Mutational analysis of a nanobody designed against an Acinetobacter gerneri SnoaL-like protein

The target was a SnoaL-like domain-containing protein from Acinetobacter gerneri. The site consisted of one face of a helix, nearby loops rich in aromatic side chains, and a small patch of strand.

Target sequence: MKQFDLKQRAIEFLGLITQGEIQQAYADYAAENMIHHNAYFKGDRESLKNGMLANDQLFPHKIYDVKHVYQDQETVIVHAHLRFEIDDIGMNVIHICRFEQAKIVELWDIGQTIPTEKLNENGVF

Starting nanobody (VHH) sequence: QVQLQESGGGLVQPGGSLRLSCAASGSTIIGLFLGWYRQPPGKQREWVATILPMGAAKYADSVKGRFAISRDNAKNTVYLQMNDLKPEDTAVYYCNAYGDGTDSWGQGTQVTVSS

In silico complex, binder last:
Amino acid sequence: MKQFDLKQRAIEFLGLITQGEIQQAYADYAAENMIHHNAYFKGDRESLKNGMLANDQLFPHKIYDVKHVYQDQETVIVHAHLRFEIDDIGMNVIHICRFEQAKIVELWDIGQTIPTEKLNENGVF
Amino acid sequence: QVQLQESGGGLVQPGGSLRLSCAASGSTIIGLFLGWYRQPPGKQREWVATILPMGAAKYADSVKGRFAISRDNAKNTVYLQMNDLKPEDTAVYYCNAYGDGTDSWGQGTQVTVSS
Repeated sequence: MKQFDLKQRAIEFLGLITQGEIQQAYADYAAENMIHHNAYFKGDRESLKNGMLANDQLFPHKIYDVKHVYQDQETVIVHAHLRFEIDDIGMNVIHICRFEQAKIVELWDIGQTIPTEKLNENGVF
Repeated sequence: QVQLQESGGGLVQPGGSLRLSCAASGSTIIGLFLGWYRQPPGKQREWVATILPMGAAKYADSVKGRFAISRDNAKNTVYLQMNDLKPEDTAVYYCNAYGDGTDSWGQGTQVTVSS
């Protein structure tokens, strides 16, 4: 039985996306029938991919700083600090990747814009 | 099939302000990348600012700190607040919406900055 390191594969997918290698990320990690739950795009694989390509044209030097990775069976949860540019305060983001074998078949992304003033003394990470 | 209509252009003195509006119709701007471009007299059209579906924005260096792009998805409208205007900001300003197979442009609105 072939066993995949799904935490590593999720991090590799998201890393390729933020480094601008969106075509390779999708070719290597995204199932052809992948669906997603980003509220701003139609739910098919290609619509999200095209949104990521357009984003990369605008912000080609994003930083994706992984804070925590969790796994339950075939589902991986990545908690990260996303910045669109080095000086950006950024977003607190969660990506949830459900795999079948080595490929992502379902993707969620949830984000919170990080405010410049925060009441919470514990921070957002 | 989104149609875009700019408004708010005009004549303004250096140091003044204008707010451009771009009203969309035919379909929603939700999920689209929205931008402002400008064409100065006798020059090529140049990028000014873009706002992402979730609201993050990027600006050309020449306008950074003076211009602010915003979107109101409920009103299907994108705005460009232009402050501290300079003669070199004189141009026809165009609104653009793209993404998900869309690449639509407005007709433009003239901004003239002159003493």

Residues were numbered sequentially along each chain, not by an antibody scheme. On the target, the helix carried S47, G51, A54, N55 and L58, the loops supplied N38 to K42, F59, P60, F84 and E85, and the strands added M91 and D109. All structures were predicted, and every binding outcome was inferred from them without measurement. Each candidate was made by mutating the template, the best nanobody so far, and was compared with it.

G31P in CDR1, combined with T102E in CDR3, likely disfavored complex formation strongly. In the template, G31 only grazed target Y40 and F41, and T102 made no lasting contact. The candidate could not be placed reliably on the target. Proline may have restricted a loop that needed the flexibility of glycine, but its effect could not be separated from that of the added glutamate.

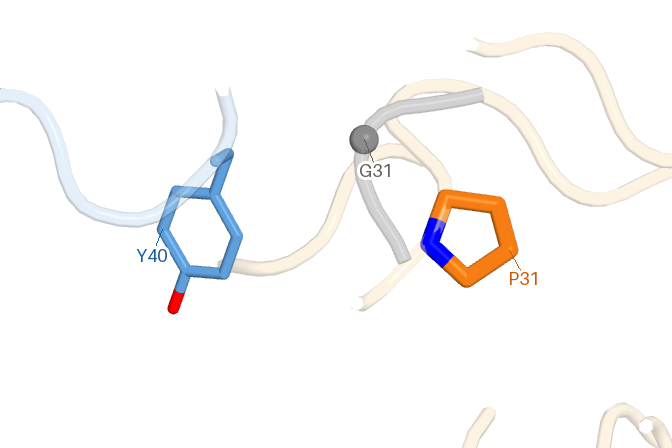
G31P near target Y40, with the old residue in gray, the new one in orange and the target in blue. These views use one predicted model apiece and draw its polar contacts as dashes; the description keeps to bonds found in a majority of the models.

Once D100W was introduced in CDR3, binding was expected to fall far below that of the template. D100 had formed a salt bridge with target K42, whereas the candidate had no well-defined binding mode. Losing the charge pair, fitting a bulky indole in its place, or both could have been responsible.

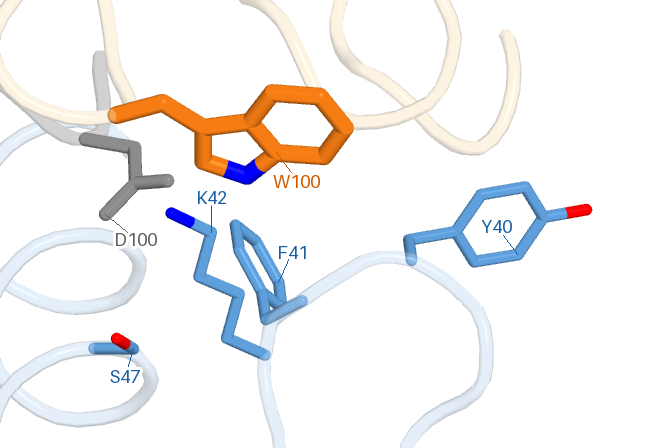
D100W laid onto the template's pose, with target Y40, F41, K42 and S47.

For F33Y in CDR1, predicted binding remained about the same. F33 rested on A54 and N55 of the target helix. Tyrosine kept these contacts, reached target L58, and hydrogen-bonded to target N55 and the backbone of target G51. Elsewhere, binder K58 gained packing on target F84 and a salt bridge to target D88, and binder Y98 met target Q57. However, binder T50 left target L58, binder M54 left target F84, and K58 lost its hydrogen bond to the target L58 backbone. Gains and losses apparently balanced, and the mutation was not kept.

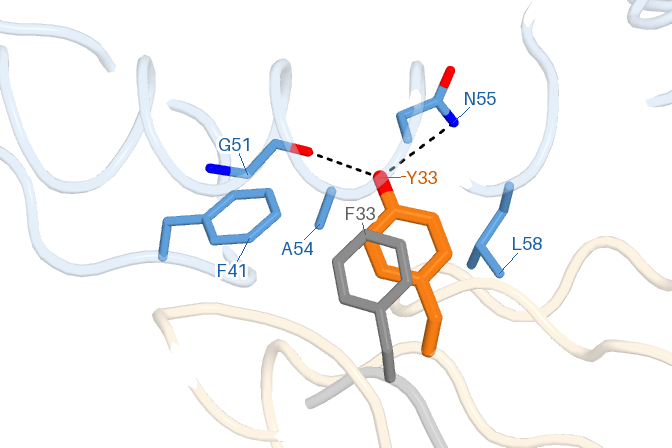
F33Y with target F41, G51, A54, N55 and L58.

The candidate carrying P53L in CDR2 and D100S in CDR3 was predicted to be a far looser binder than the template. P53 had lain against target Y40 and F41 while D100 paired with target K42, so both mutations altered the grip on the same target loop. No dependable arrangement of the complex emerged, and the loss could not be assigned to either mutation alone.

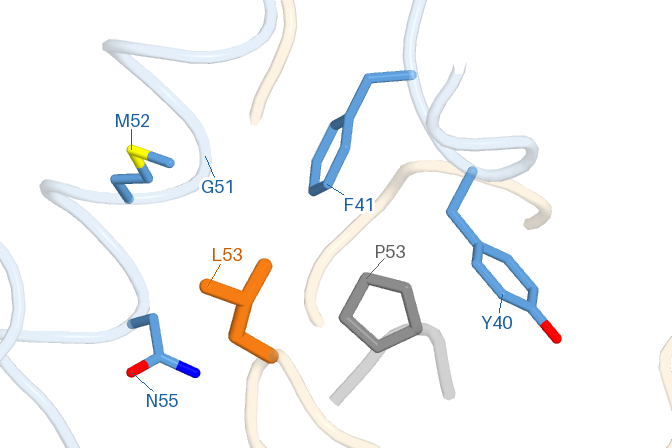
P53L laid onto the template's pose, with target Y40, F41, G51, M52 and N55.

The predicted effect of G31Y in CDR1 was highly unfavorable for binding. Glycine had sat at the edge of target Y40 and F41, and with tyrosine the nanobody found no convincing position. A large ring may have been hard to accommodate there, although no reliable contacts were available to confirm this.

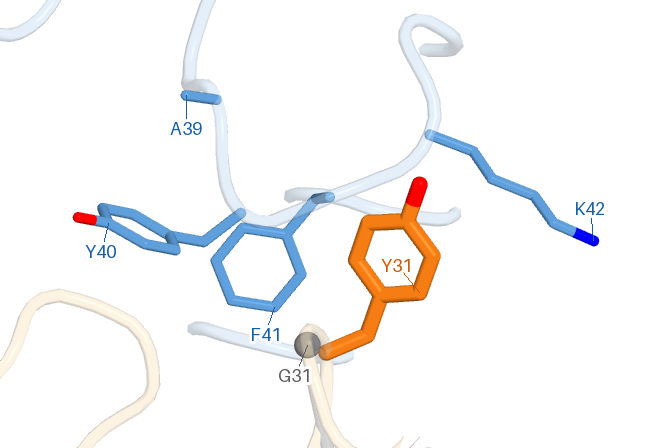
G31Y with target A39, Y40, F41 and K42.

After T50A in CDR2, the predicted affinity was higher. Threonine and alanine both packed against target L58, so the contacts did not explain the gain. One possibility was that a small, nonpolar methyl group suited the leucine better than a branched side chain bearing a hydroxyl. This candidate became the template.

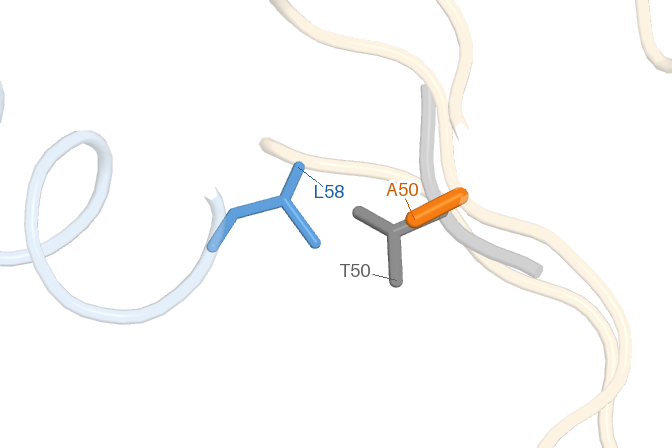
T50A beside target L58.

M54Y in CDR2 likely disfavored complex formation by a wide margin. Tyrosine lay against target Y40 and M91, as methionine had. Elsewhere, binder F33 gained contact with target L58, but binder K58 lost its packing on that leucine, and the salt bridge from binder D100 to target K42 disappeared. These changes suggested that, in this template, the rigid ring fitted only by disturbing other parts of the interface.

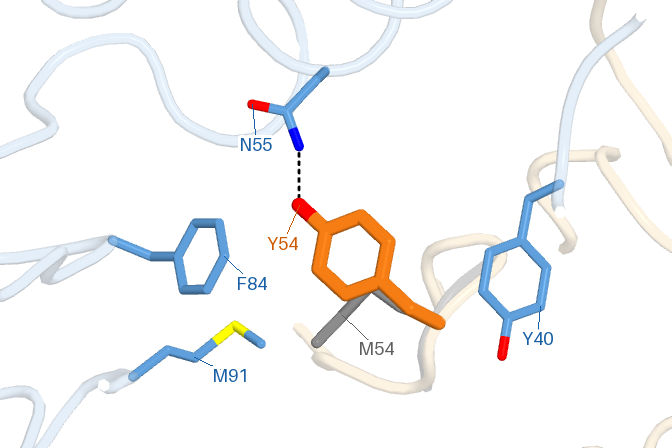
M54Y with target Y40, N55, F84 and M91.

With M54L at the same position, binding was expected to decrease sharply relative to the template. Leucine also retained the contacts with target Y40 and M91, leaving no evident cause for the loss. Its shorter, branched shape may have fitted less well than flexible methionine, and hydrophobicity alone seemed insufficient here.

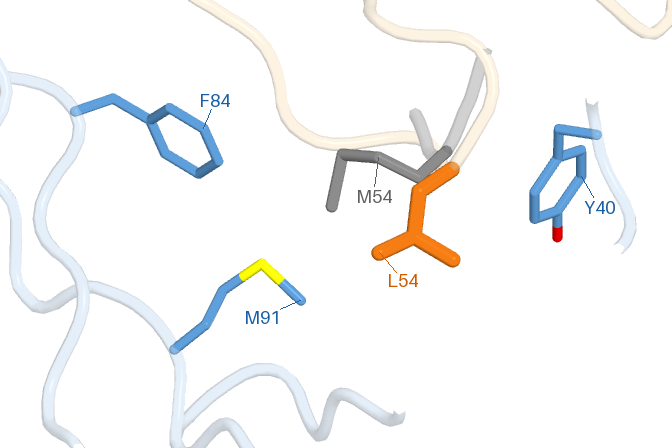
M54L with target Y40, F84 and M91.

For L52N in CDR2, modelled binding improved greatly. L52 had made nonpolar contacts with target L58, F59 and F84. Asparagine kept only the one with F59 but formed a hydrogen bond to target N55. Binder A56 also settled against target F59, while binder F33 lost contact with target F41 and G51. The amide plausibly supplied a polar partner for the target asparagine in otherwise hydrophobic surroundings, which leucine could not do. L52N was carried forward with T50A.

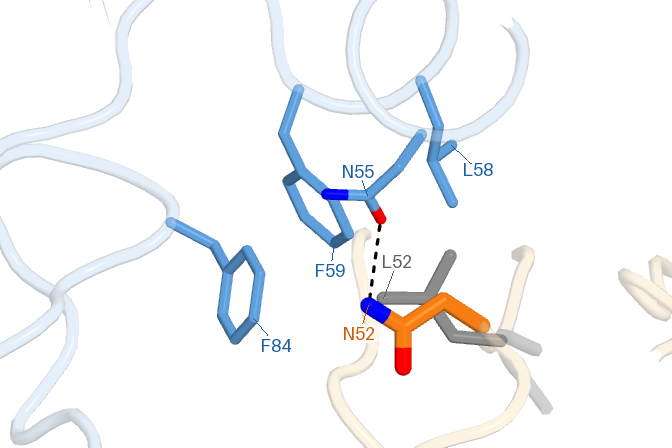
L52N with target N55, L58, F59 and F84.

D100I in CDR3 was expected to give a looser complex than the new template. Here D100 was only marginally in contact with target K42, and isoleucine packed against target S47 and N50 instead. Nonpolar contact with these polar residues was apparently a poor substitute for a negative charge near the lysine.

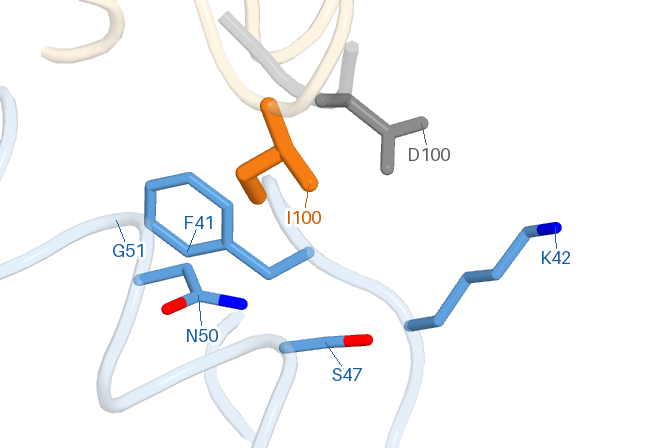
D100I with target F41, K42, S47, N50 and G51.

The computed effect of A57D in CDR2 was roughly neutral for binding. Alanine and aspartate each only brushed target F59, which suggested that the position was peripheral enough to accept a charge without benefiting from it. The template retained A57.

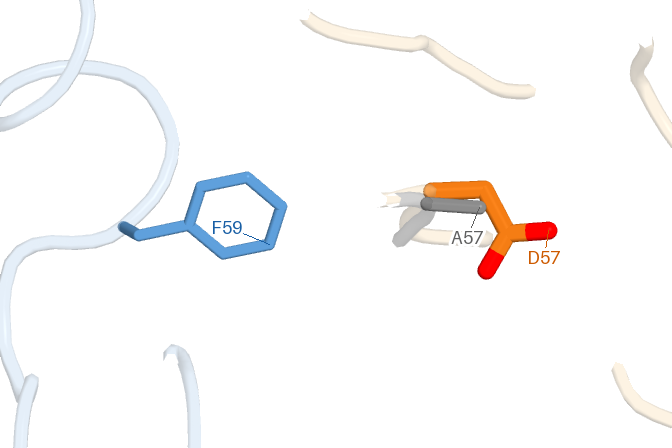
A57D beside target F59.

After F33L in CDR1, the modelled affinity was lower. Phenylalanine had spanned A54, N55 and L58 on the target helix, whereas leucine reached only L58. Binder Y98 gained contact with target A54, but this seemingly did not replace the broad coverage of the aromatic ring.

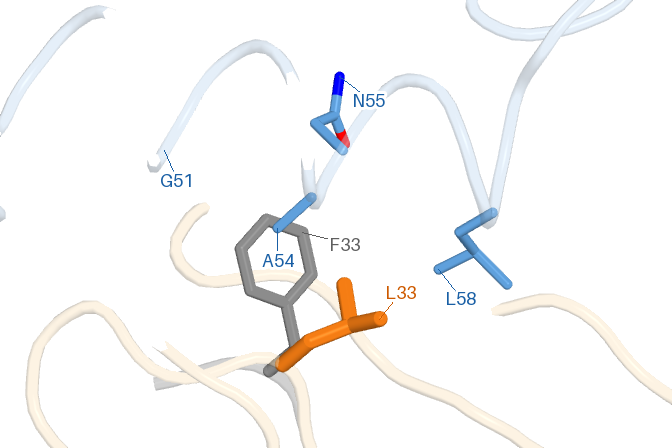
F33L with target G51, A54, N55 and L58.

G31Y, now made in the template containing T50A and L52N, likely disfavored complex formation. Where glycine had scarcely reached target Y40 and F41, tyrosine packed against both and against target K42. At the same time, binder I30 lost contact with target Y40, and binder N52 with target F59. The ring thus appeared to gain its contacts at the expense of existing ones.

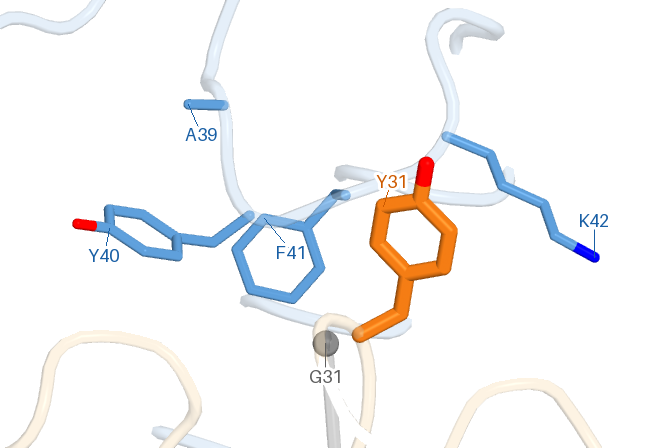
G31Y alongside target A39, Y40, F41 and K42.

Once Y98V was introduced in CDR3, binding was expected to stay about level with the template. Y98 only skimmed target L58, and valine made no persistent contact. The ring presumably contributed little in this template, and the mutation was not adopted.

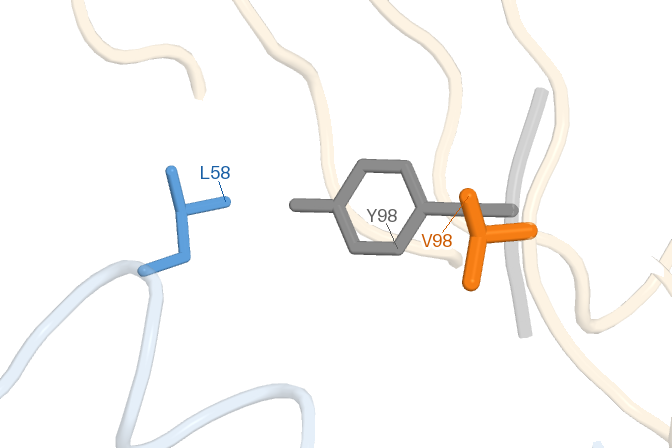
Y98V with target L58.

For M54Y together with G55R, both in CDR2, predicted binding improved. M54 had rested on target Y40 and F84. Tyrosine preserved those contacts, added target M91 and hydrogen-bonded to target N38, while neither glycine nor arginine at binder position 55 engaged the target steadily. A ring with a polar tip plausibly suited this mixed surface, yet M54Y alone had been strongly unfavorable in the earlier prediction. The difference could have come from L52N, from an effect of G55R on the loop, or from both, so neither new mutation could be credited alone. Both were carried forward.

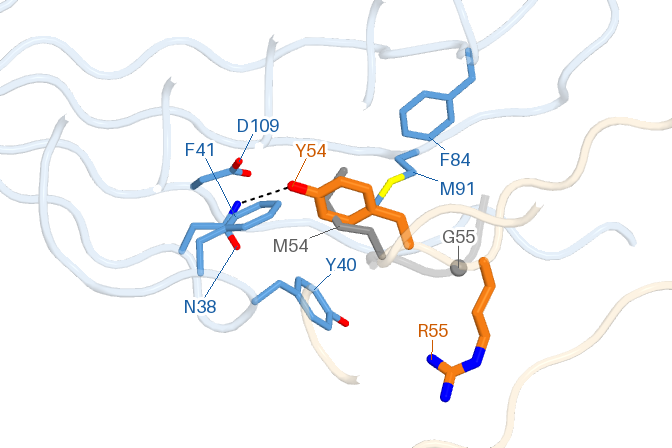
M54Y and G55R with target N38, Y40, F41, F84, M91 and D109.

The G31W candidate, mutated in CDR1, was predicted to bind more loosely than the template. Tryptophan replaced the faint contact of glycine with target Y40 and F41 by packing on target F41 and K42, and binder Y54 also gained contact with F41. These additions did not explain the decline, but it was consistent with a need for little bulk or a flexible backbone at this position. G31 was retained.

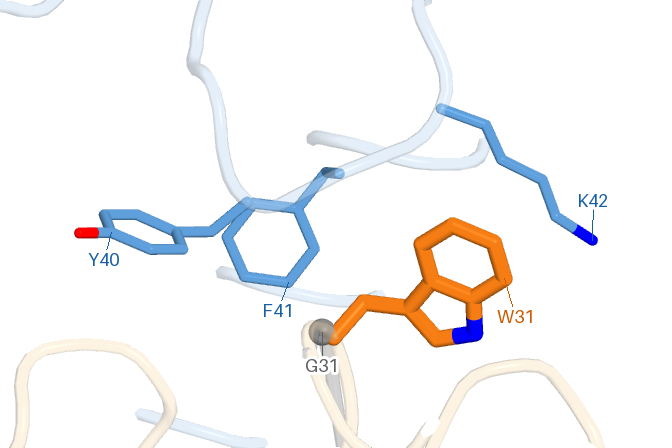
G31W with target Y40, F41 and K42.

The best design overall contained T50A, L52N, M54Y and G55R, all in CDR2. It was predicted to bind far better than the starting nanobody, and its interface was modelled with confidence.

Final nanobody sequence: QVQLQESGGGLVQPGGSLRLSCAASGSTIIGLFLGWYRQPPGKQREWVAAINPYRAAKYADSVKGRFAISRDNAKNTVYLQMNDLKPEDTAVYYCNAYGDGTDSWGQGTQVTVSS

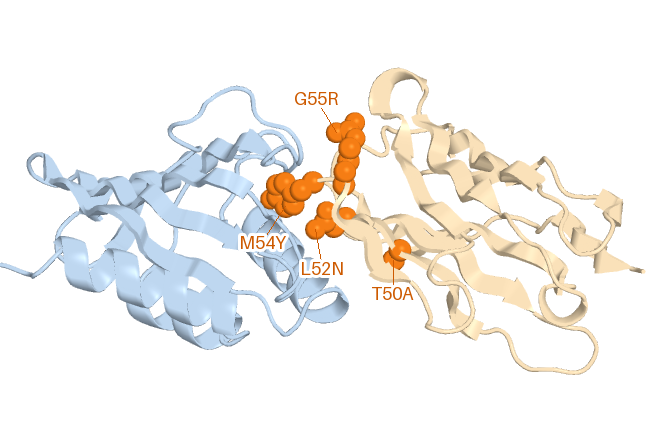
The whole final complex, with the target in pale blue, the binder in pale orange and the side chains that differ from the start as orange spheres.

Taken together, the predictions favored a binder that covered the target's hydrophobic side chains with CDR2 while offering hydrogen bonds to the asparagines among them. This meant a small alanine at binder position 50 against target L58, and an asparagine at 52 that bonded to target N55 and touched target F59. At 54, tyrosine packed on target Y40, F84 and M91 and bonded to target N38, but it was favored only in the company of binder N52 and R55.

Several original residues completed the preferred interface. Binder I30 lay on target Y40, P53 on target Y40 and F41, and A56 on target F59 and F84, while binder K58 packed on target L58 and F59 and bonded to the L58 backbone. The predictions also favored an aromatic ring at binder position 33, either phenylalanine or tyrosine, across the target helix, an aspartate at 100 opposite target K42, and glycine at 31. Binder positions 57 and 98 tolerated the mutations tried. The changes to avoid, by the same predictions, were bulky rings at 31, leucine at 33 or 54, and hydrophobic replacements for D100, even where these added contacts with the target.